# Nanobody mutations at the C-terminal surface of a DUF4166 protein

The surface this nanobody covers is formed by the target's last strand and C-terminal tail, a neighbouring helix, and nearby loops and strands. It is chemically mixed, with aliphatic side chains lying among glutamates and arginines. The target is a DUF4166 domain-containing protein from Alphaproteobacteria.

Target sequence: MSVRKPFFKDIFGKNWDSLPTVFRVHYANCPWHDDIVRVSGIMSVWQSPLIRPLEFLFRWTKTLIPVSADQLVARVSFRTKSDRPYFWYDRTILLNDSTEMKFSSYVETVEGNQVIEWTGLGVGWHSSYSFENGRIHLQHLGYRLRIGRVDLPLPVSWLIGKPAAWEEAVSETSFRMEMVIRHPIFGRIYSYSGQFEIEEIELAE

Starting nanobody: QLQLVESGGGLVQAGGSMRLSCAASRNADFPYMGWHRQAPGKQRELVAKILLGTITYADSVKGRFTISRDNTKNTVYLQMNSLKVEDTAVYYCAAIALRTLQTYWGQGTQVTVSS

The predicted pose of the binder on its target:
């Protein structure tokens, strides 16, 4: 069978062994193995009035959480599969009206510390990972569009903004995080933040 | 090579008590240590676990079994009280080592509960 090597080991490079325990577990999944790590927590989401009319698109495309709210219950499964080289995020958000919103994305490596996170409709977020000053940072490198087997640059950062995210360990079992989308003209147009606990780890034999 | 060594199994009458122990052959950080069991003809099932300090029990053993770790965190125990015939199974220790991010299993110890 495939050699066990965490998907993110080469992404973090020399920093892998110095990551706080919670992140070593959070990022433990190995591609080509059926591994699952689950976290749960509480999130707050803010969106600018400028993008509020687009909430139906976010709900339909499952690209962003389509509400402004505090104290949303969230569960995330980090998953790898025995027949794929990807790292999956399977997200379930309990909205204020007791409706569950589910959306998934998968991550594939590009080179170095760079990845693309693919969402619905073939849109990918090209980003880089780093670990500095106790925080994991995700920095925007662009958007991509996948049509069939072809990946193309999608130069829409000027229109839909540039995401950035960070994560920070709170304890050996918990971390907090924030994602912000900044538009070059309108500034901050979307953000969410939260704190999560590790609830489950199942690594394939 | 990291090995998990179980001890403490055997035969016990229903209503009795038994304590299982599992020791790792090397000192390591174990974010996960736990006990699973497999009865004849059944799938292996979780009994109890300690995941990053948080303890979880299967519903069938809640209130009767207690999982704990020693101060070195290299040994995990399962105290089984009020044993029932349906608790008869091979009990396996499992641990995940932080350094390798692999699951290690013991060879199992038989627990037989007679009526």
């Amino acid at each position: 069978m495939s050699v066990r090597k965490p998907f993110f080991k080469d992404i973090f490079g020399k920093n892998w062994d110095s990551l706080p325990t919670v992140f070593r577990v959070h990022y433990a999944n190995c591609p080509w193995h059926d591994d699952i790590v689950r976290v749960s927590g509480i999130m707050s989401v803010w969106q600018s009035p400028l993008i509020r009319p687009l909430e139906f698109l976010f709900r339909w495309t499952k690209t962003l959480i389509p509400v402004s709210a505090d104290q949303l219950v969230a569960r995330v499964s980090f998953r790898t599969k025995s027949d794929r080289p990807y790292f999956w995020y399977d997200r379930t958000i309990l909205l204020n009206d007791s409706t569950e919103m589910k959306f998934s994305s998968y991550v594939e490596t590009v080179e170095g510390n760079q990845v693309i996170e693919w969402t619905g409709l073939g849109v990918g977020w090209h980003s880089s990972y780093s670990f500095e000053n106790g925080r994991i940072h995700l920095q925007h490198l662009g958007y991509r569009l996948r049509i069939g087997r072809v990946d193309l640059p999608l130069p829409v950062s000027w229109l839909i903004g540039k995401p950035a995210a960070w994560e920070e360990a709170v304890s050996e079992t918990s971390f907090r995080m924030e994602m912000v989308i900044r538009h070059p003209i309108f500034g901050r147009i979307y953000s969410y933040s939260g704190q999560f606990e590790i609830e489950e780890i199942e690594l394939a034999e | 090579q990291l090995q998990l060594v179980e001890s403490g199994g055997g035969l016990v009458q229903a209503g009795g008590s038994m304590r299982l122990s599992c020791a790792a052959s090397r000192n390591a950080d174990f974010p996960y240590m736990g006990w699973h069991r497999q009865a004849p003809g059944k799938q292996r099932e979780l009994v109890a676990k300690i995941l990053l300090g948080t303890i979880t029990y299967a519903d069938s053993v809640k209130g009767r079994f207690t999982i704990s770790r020693d101060n070195t965190k290299n040994t995990v125990y399962l105290q089984m009280n009020s044993l029932k015939v349906e608790d008869t199974a091979v009990y396996y220790c499992a641990a995940i080592a932080l350094r390798t991010l692999q699951t290690y299993w013991g060879q199992g110890t038989q627990v037989t509960v007679s009526s």

Numbering is sequential along each chain and follows no antibody scheme. Every structure and binding outcome here is a computer prediction, with nothing measured.

At the start, the nanobody's CDR1 touches target Val25 and Ile201, and CDR2 lies against Thr173 and the strand from Ile198 to Ile201. CDR3 reaches the target's helix, Arg4, Ile201 and Leu203, while two framework residues meet the terminal Glu205. Each round mutates the current lead, the best design so far, and is compared with it.

## Round 1: L52E

L52E ranks far worse than the starting design. In CDR2, Leu52 rests against target Thr173 and Ile198, whereas the glutamate variant cannot be placed with confidence. A likely reason is that a carboxylate replaces a nonpolar contact in an already acidic part of the target.

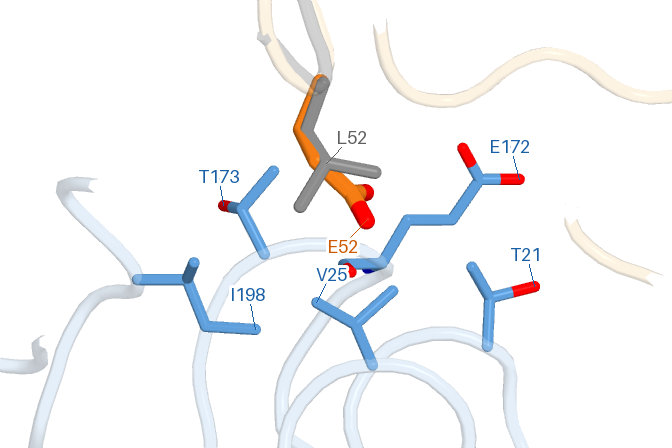
L52E is laid onto the earlier design's pose near target Val25, Thr173 and Ile198, with the old side chain gray, the new one orange and target residues blue. Only one of the repeated predictions is pictured each time, with dashes for its possible hydrogen bonds; only those that persist from model to model count as bonds in the text.

## Round 2: I96Q

With I96Q, the modelled interface deteriorates sharply. Ile96 in CDR3 lies against two hydrophobic target residues, Ile201 and Leu203, and with glutamine no reliable binding mode emerges. An amide buried there would probably give up water without finding hydrogen-bond partners.

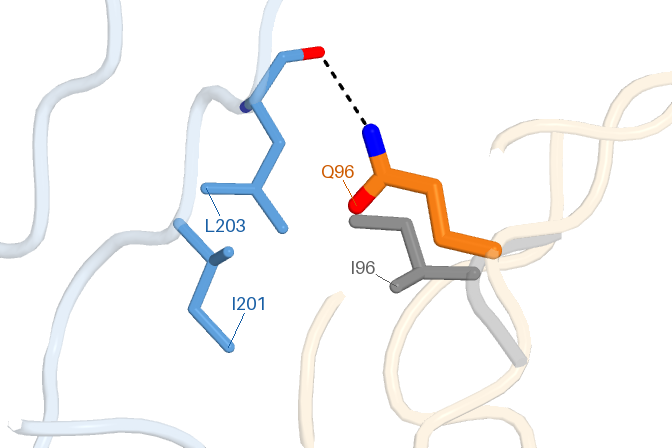
I96Q is shown beside target Ile201 and Leu203.

## Round 3: P31G and T103K

The pair P31G and T103K comes out behind in the prediction. In the lead, Pro31 of CDR1 touches target Val25, and Thr103 of CDR3 hydrogen-bonds to the backbone of target Leu203. The variant's placement is uncertain. Glycine removes packing surface and loosens a loop, while lysine is a long substitute for a short hydroxyl, so either could be responsible.

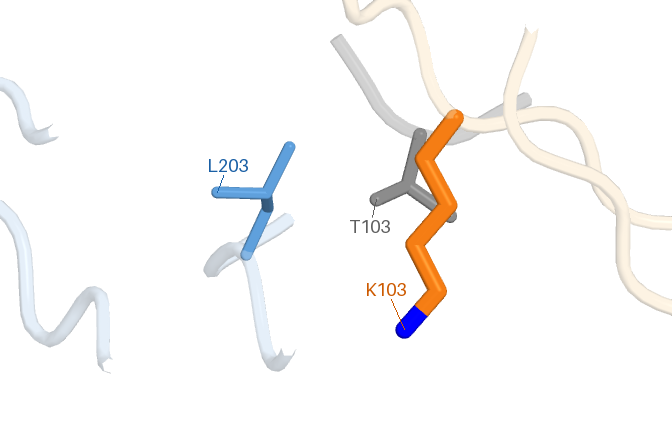
T103K appears next to target Leu203.

## Round 4: K49Y and R99E

Together, K49Y and R99E are predicted to bind much more weakly, so the starting design remains the lead. Lys49 in CDR2 only grazes target Glu199 and Glu200, as Arg99 in CDR3 does target Arg24, yet the variant has no convincing docked position. Such light contacts explain little. Losing a positive charge beside the acidic strand may matter, but the two mutations are not separated.

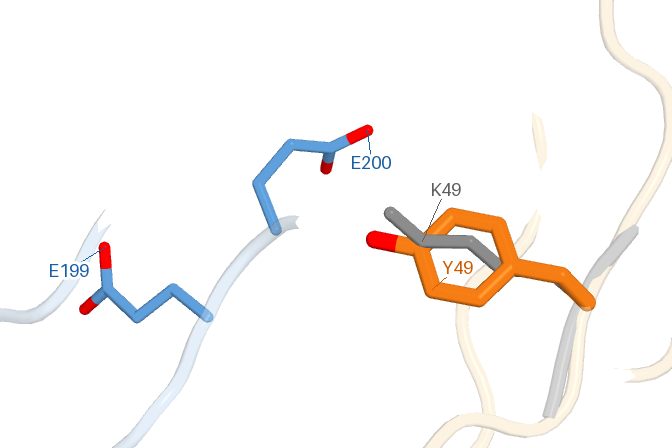
K49Y is overlaid on the earlier design's pose, with target Glu199 and Glu200.

## Round 5: R99K

R99K ranks better and becomes the current lead. Lysine keeps the charge and, like arginine, only brushes target Arg24. The new contacts are elsewhere: binder Leu52 reaches target Val25, and binder Leu101 reaches target Pro6. The loops may settle differently, but the contact at position 99 does not itself explain the gain.

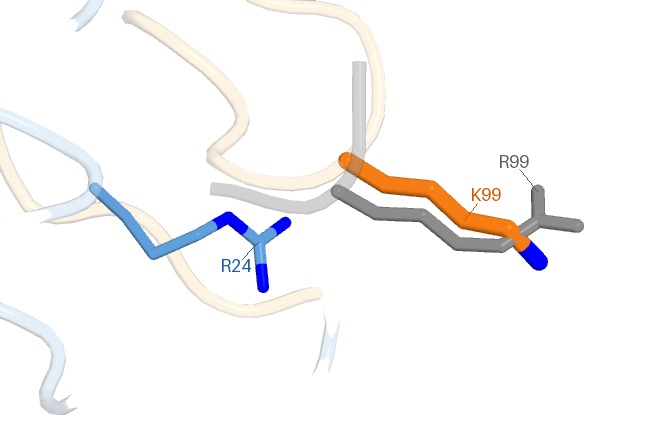
R99K is drawn with target Arg24.

## Round 6: L98I

L98I is far inferior by the score and is dropped. Leu98 in CDR3 leans on Arg24 of the target helix, while the isoleucine version has no dependable pose. The two side chains match in size and are similarly hydrophobic, which points to shape: branching next to the backbone may fit poorly against the helix.

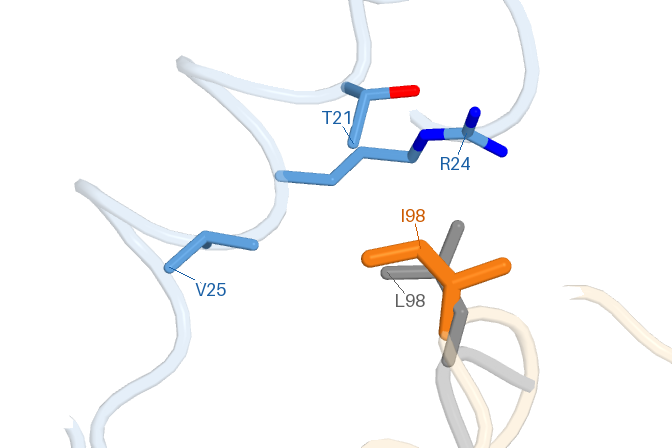
L98I is shown with target Thr21, Arg24 and Val25.

## Round 7: P31V, G53V and Y104T

The modelled interface improves with P31V, G53V and Y104T, and all three join Lys99 in the lead. Val31 keeps proline's contact with target Val25. In CDR2, Val53 just reaches target Glu172 and Thr173, where glycine had no consistent contact. Position 104 in CDR3 makes no lasting contact as either tyrosine or threonine.

Next door, binder Thr103 gains a backbone-to-backbone hydrogen bond with target Ala204, while binder Leu52 and Leu101 lose target Ile198 and Pro6, respectively. Better alignment with the target's tail is a plausible benefit, though no single mutation can take the credit.

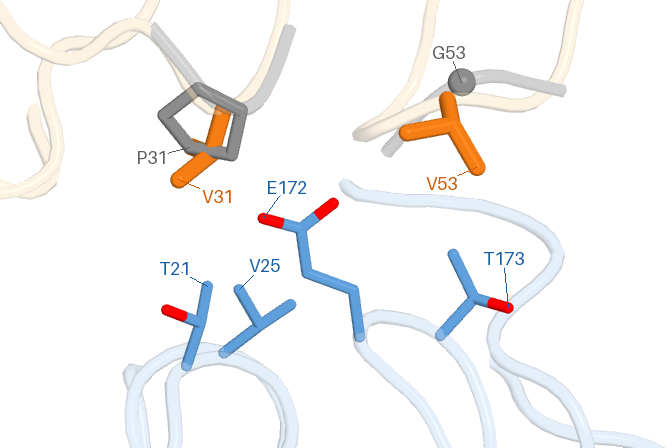
P31V and G53V appear with target Thr21, Val25, Glu172 and Thr173.

## Round 8: Y32D, L98F and L101F

Combining Y32D, L98F and L101F puts the design far behind in the prediction. All three alter contact residues. Tyr32 in CDR1 rests on target Ile201, and binder Leu98 both touches target Arg24 and makes a backbone hydrogen bond to it. Leu101 in CDR3 bonds through its backbone to target Arg4 and lies against Ala28 and Leu203.

The variant cannot be positioned reliably. A charge beside target Ile201 or crowding by either new ring could be at fault, and this round cannot tell them apart.

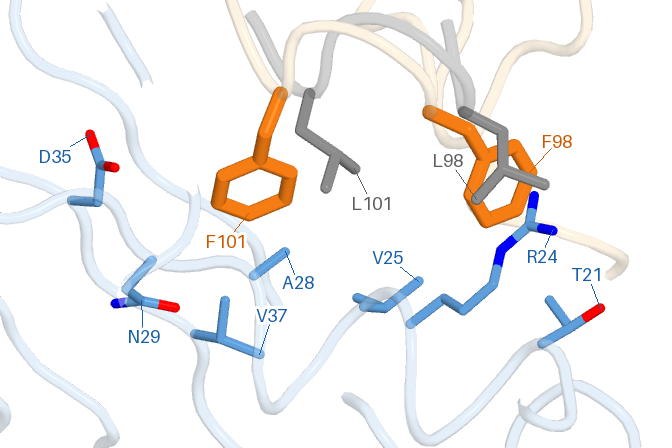
L101F and L98F are shown among target Arg24, Val25, Ala28, Asn29, Asp35 and Val37.

## Round 9: Q102E and T104Y

Q102E with T104Y ranks far worse, leaving the lead unchanged. Gln102 in CDR3 contacts target Arg4 and Glu205, binder Thr104 has no regular partner, and the variant's binding mode is unresolved. Glutamate might suit the arginine yet be repelled by the acidic tail. The return of tyrosine at 104 could also undo part of the round 7 gain.

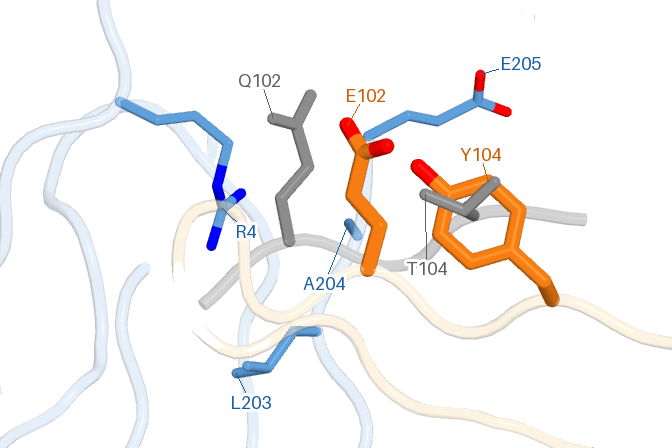
Q102E and T104Y are drawn with target Arg4, Leu203, Ala204 and Glu205.

## Round 10: K99E and L101F

The design carrying K99E and L101F is predicted to bind more tightly and takes over as lead. Position 99 has no stable target contact before or after. Phe101 keeps the backbone hydrogen bond to target Arg4, but where leucine touched Ala28 and Leu203, the ring spreads across Ala28, Asn29, Asp35, Val37 and Ile201.

The surroundings shift too. Binder Tyr32 moves from target Ile201 to Leu203, framework His36 joins it there, and binder Thr100 adds a backbone hydrogen bond to target Arg4. Binder Lys49 loses a hydrogen bond to the backbone of target Glu199, and binder Leu51 leaves target Ile198.

The ring's broader packing is the likeliest explanation, although neither mutation is tested alone. Both residues appeared in earlier losing combinations, which now casts more suspicion on their companions: K49Y in round 4, and Y32D or L98F in round 8.

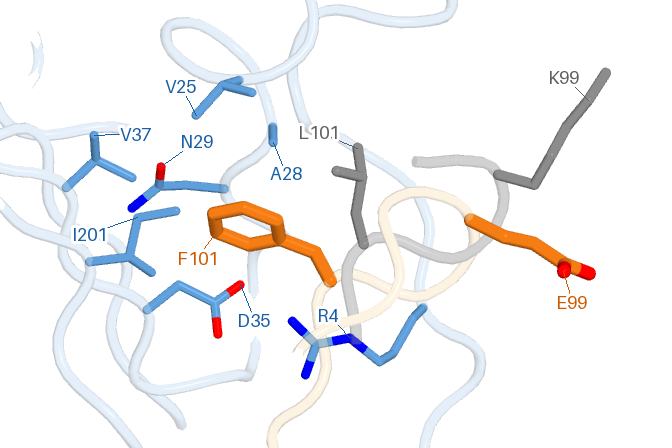
L101F and K99E appear with target Arg4, Ala28, Asn29, Asp35, Val37 and Ile201.

## Round 11: L51I

L51I ranks about level with the lead and is not carried forward. Either isomer at this CDR2 position lies against target Glu200 and Ile201. Binder Leu52 picks up target Thr21, while binder His36 loses target Leu203. The swap that was so costly at position 98 is tolerated here, suggesting a looser shape requirement.

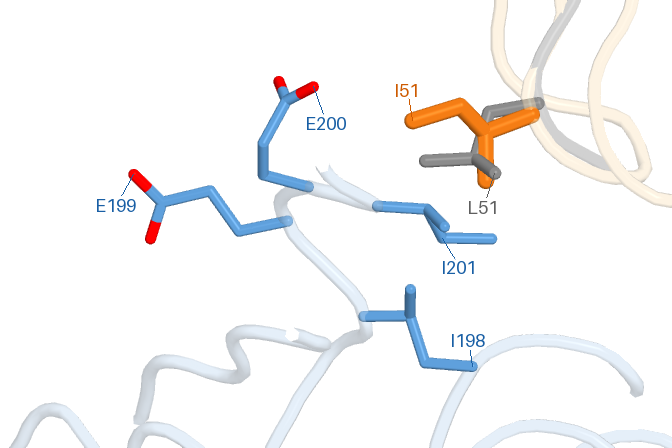
L51I is shown along target Ile198, Glu199, Glu200 and Ile201.

## Round 12: V53G, Q102E and T103R

The set V53G, Q102E and T103R is inferior by the score. Gly53 gives up the light touch on target Glu172 and Thr173, while Glu102 still lies against target Arg4. Thr103 had contacted target Leu203 and Ala204 and hydrogen-bonded to the Ala204 backbone. Arginine keeps Leu203 but bonds to the Ile201 backbone instead.

Binder Tyr32 and His36 both lose target Leu203, and binder Thr100 loses its bond to target Arg4. The long arginine may disturb the fit around the tail, though the other mutations could contribute.

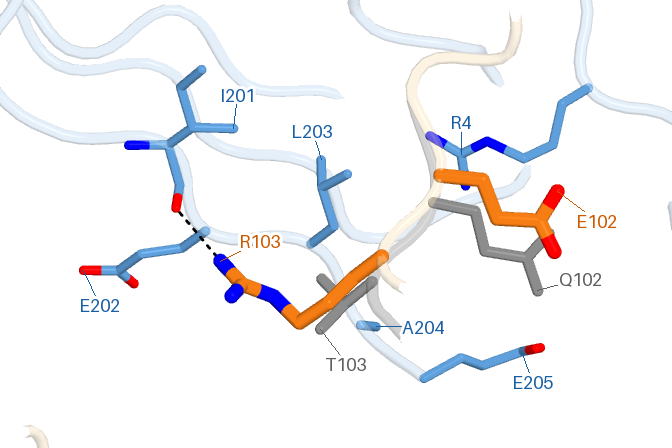
T103R and Q102E are drawn with target Arg4 and the stretch from Ile201 to Glu205.

## Round 13: Y32L and T103I

Y32L plus T103I comes out behind in the prediction. Leu32 makes no persistent contact where tyrosine reached target Leu203. Ile103 touches target Glu205 in place of Leu203 and Ala204, and it has no hydroxyl to offer the backbone. Binder His36 also loses target Leu203. New packing by binder Phe101 and Trp105 apparently does not compensate, and either mutation could account for the drop.

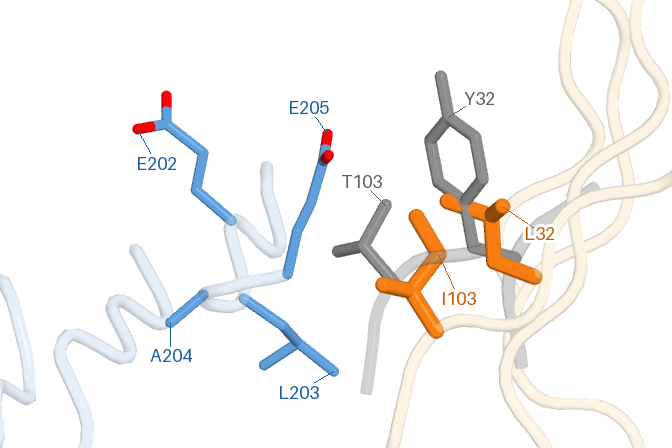
T103I and Y32L appear beside target Glu202, Leu203, Ala204 and Glu205.

## Round 14: Y32V

On its own, Y32V makes the modelled interface deteriorate severely. Valine loses tyrosine's contact with target Leu203 and only skims Ile201. The losses spread, as binder His36, Leu52 and Ile96 part from target Leu203, Val25 and Ile201, respectively. Tyrosine's large ring probably supports the surrounding packing in a way that a short, branched side chain cannot.

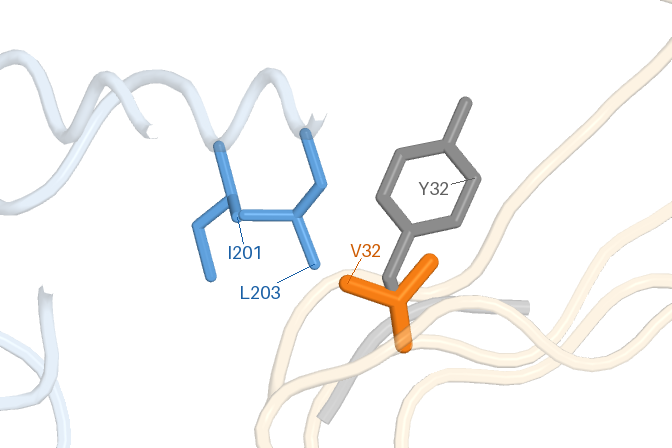
Y32V is shown with target Ile201 and Leu203.

## Round 15: L52T

L52T is predicted to bind more weakly. Leucine spans target Val25 and Thr173, whereas threonine reaches only Thr173. Binder Val31, Leu51 and Leu98 each gain a contact without rescuing the result. Taken with L52E, this suggests that the site prefers a nonpolar side chain with leucine's reach.

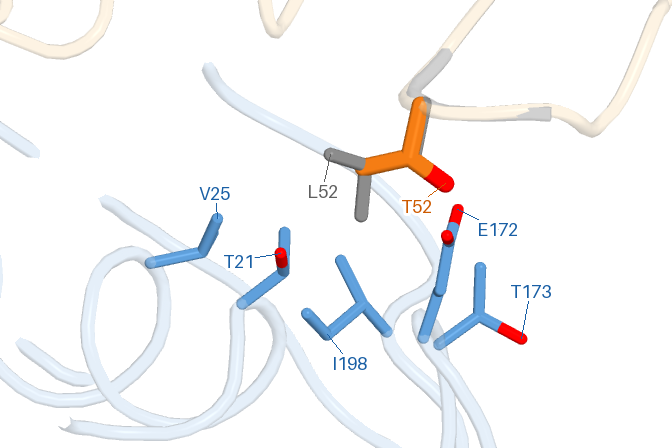
L52T is drawn among target Thr21, Val25, Glu172, Thr173 and Ile198.

## Round 16: Y32M and T103W

Pairing Y32M with T103W ranks far worse. Met32 makes only glancing contact with target Glu200 and Ile201 and misses Leu203. Trp103 lies on target Leu203 and Glu205 and hydrogen-bonds to the backbone of Leu203 instead of Ala204. Binder His36, Leu52 and Ile96 lose the same contacts as with Y32V. That hints at the missing tyrosine as one cause, although tryptophan's bulk may add to it.

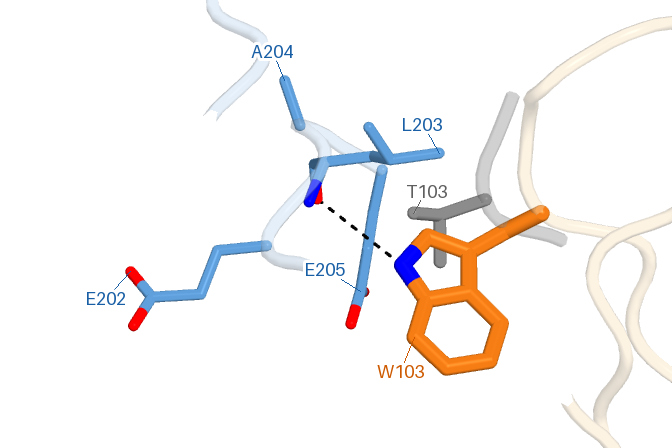
T103W appears with target Glu202, Leu203, Ala204 and Glu205.

## Round 17: T103Y

By the score, T103Y is inferior to the lead. The ring contacts target Leu203 and Glu205 but loses threonine's packing and hydrogen bond at Ala204. Binder Tyr32, His36 and Trp105 all come off target Leu203, so the larger residue seems to change how the tail sits against the nanobody.

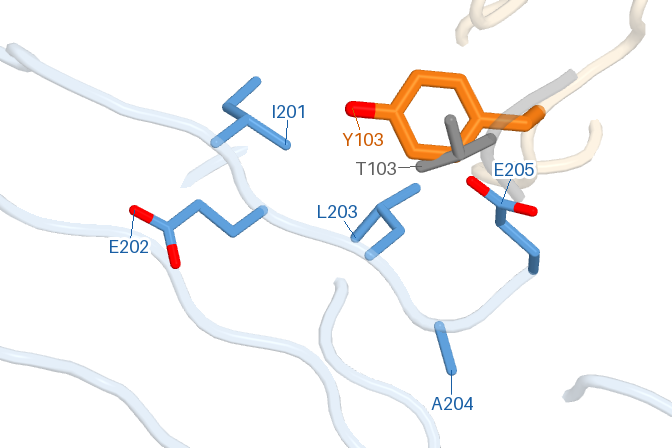
T103Y is shown along the target stretch from Ile201 to Glu205.

## Round 18: T103V

T103V falls far behind in the prediction. Valine has nearly threonine's shape, with a methyl in place of the hydroxyl, making this the cleanest test of that group. The hydrogen bond to target Ala204 disappears, and Val103 scarcely reaches Leu203. Binder Tyr32 and His36 lose target Leu203 as well, and binder Leu52 loses target Val25. The hydroxyl probably holds the tail where other residues can pack around it.

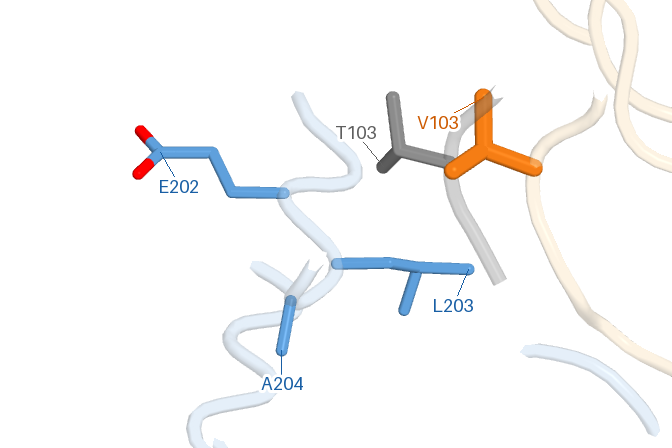
T103V is drawn beside target Glu202, Leu203 and Ala204.

## The final design

The best design is the round 10 lead, which ranks far better than the start. It differs from the start by P31V, G53V, R99E (by way of lysine), L101F and Y104T.

Final nanobody: QLQLVESGGGLVQAGGSMRLSCAASRNADFVYMGWHRQAPGKQRELVAKILLVTITYADSVKGRFTISRDNTKNTVYLQMNSLKVEDTAVYYCAAIALETFQTTWGQGTQVTVSS

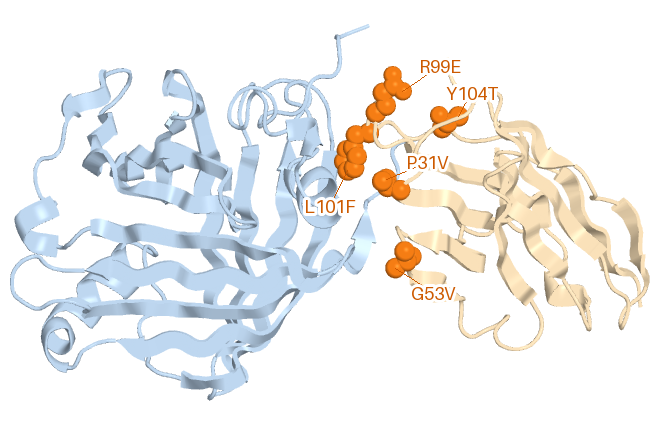
The whole final complex is shown with the target pale blue, the binder pale orange and the side chains that differ from the start as orange spheres.

## What this target wants from a binder

The predictions favor close packing around target Ile201 and Leu203, backed by hydrogen bonds to the tail's backbone. Binder Tyr32, His36, Ile96 and Trp105 supply much of that packing, and Thr103 and Trp105 bond to target Ala204. Single mutations support keeping an aromatic residue at 32, a hydrophobic one at 96 and the small hydroxyl-bearing threonine at 103.

Toward the helix, the favored binder has leucines at 52 and 98 and a phenylalanine at 101, with the CDR3 backbone bonding to target Arg4. Positive charge appears useful where it has a partner: binder Arg44 and Lys49 form salt bridges with target Glu205 and Glu200. Binder position 99 can carry either charge, and position 51 accepts leucine or isoleucine.

The changes to avoid, as predicted, are polar residues at 52 or 96, smaller side chains at 32, isoleucine at 98, and replacements at 103 that give up the bond to target Ala204, even when they find other contacts on the tail.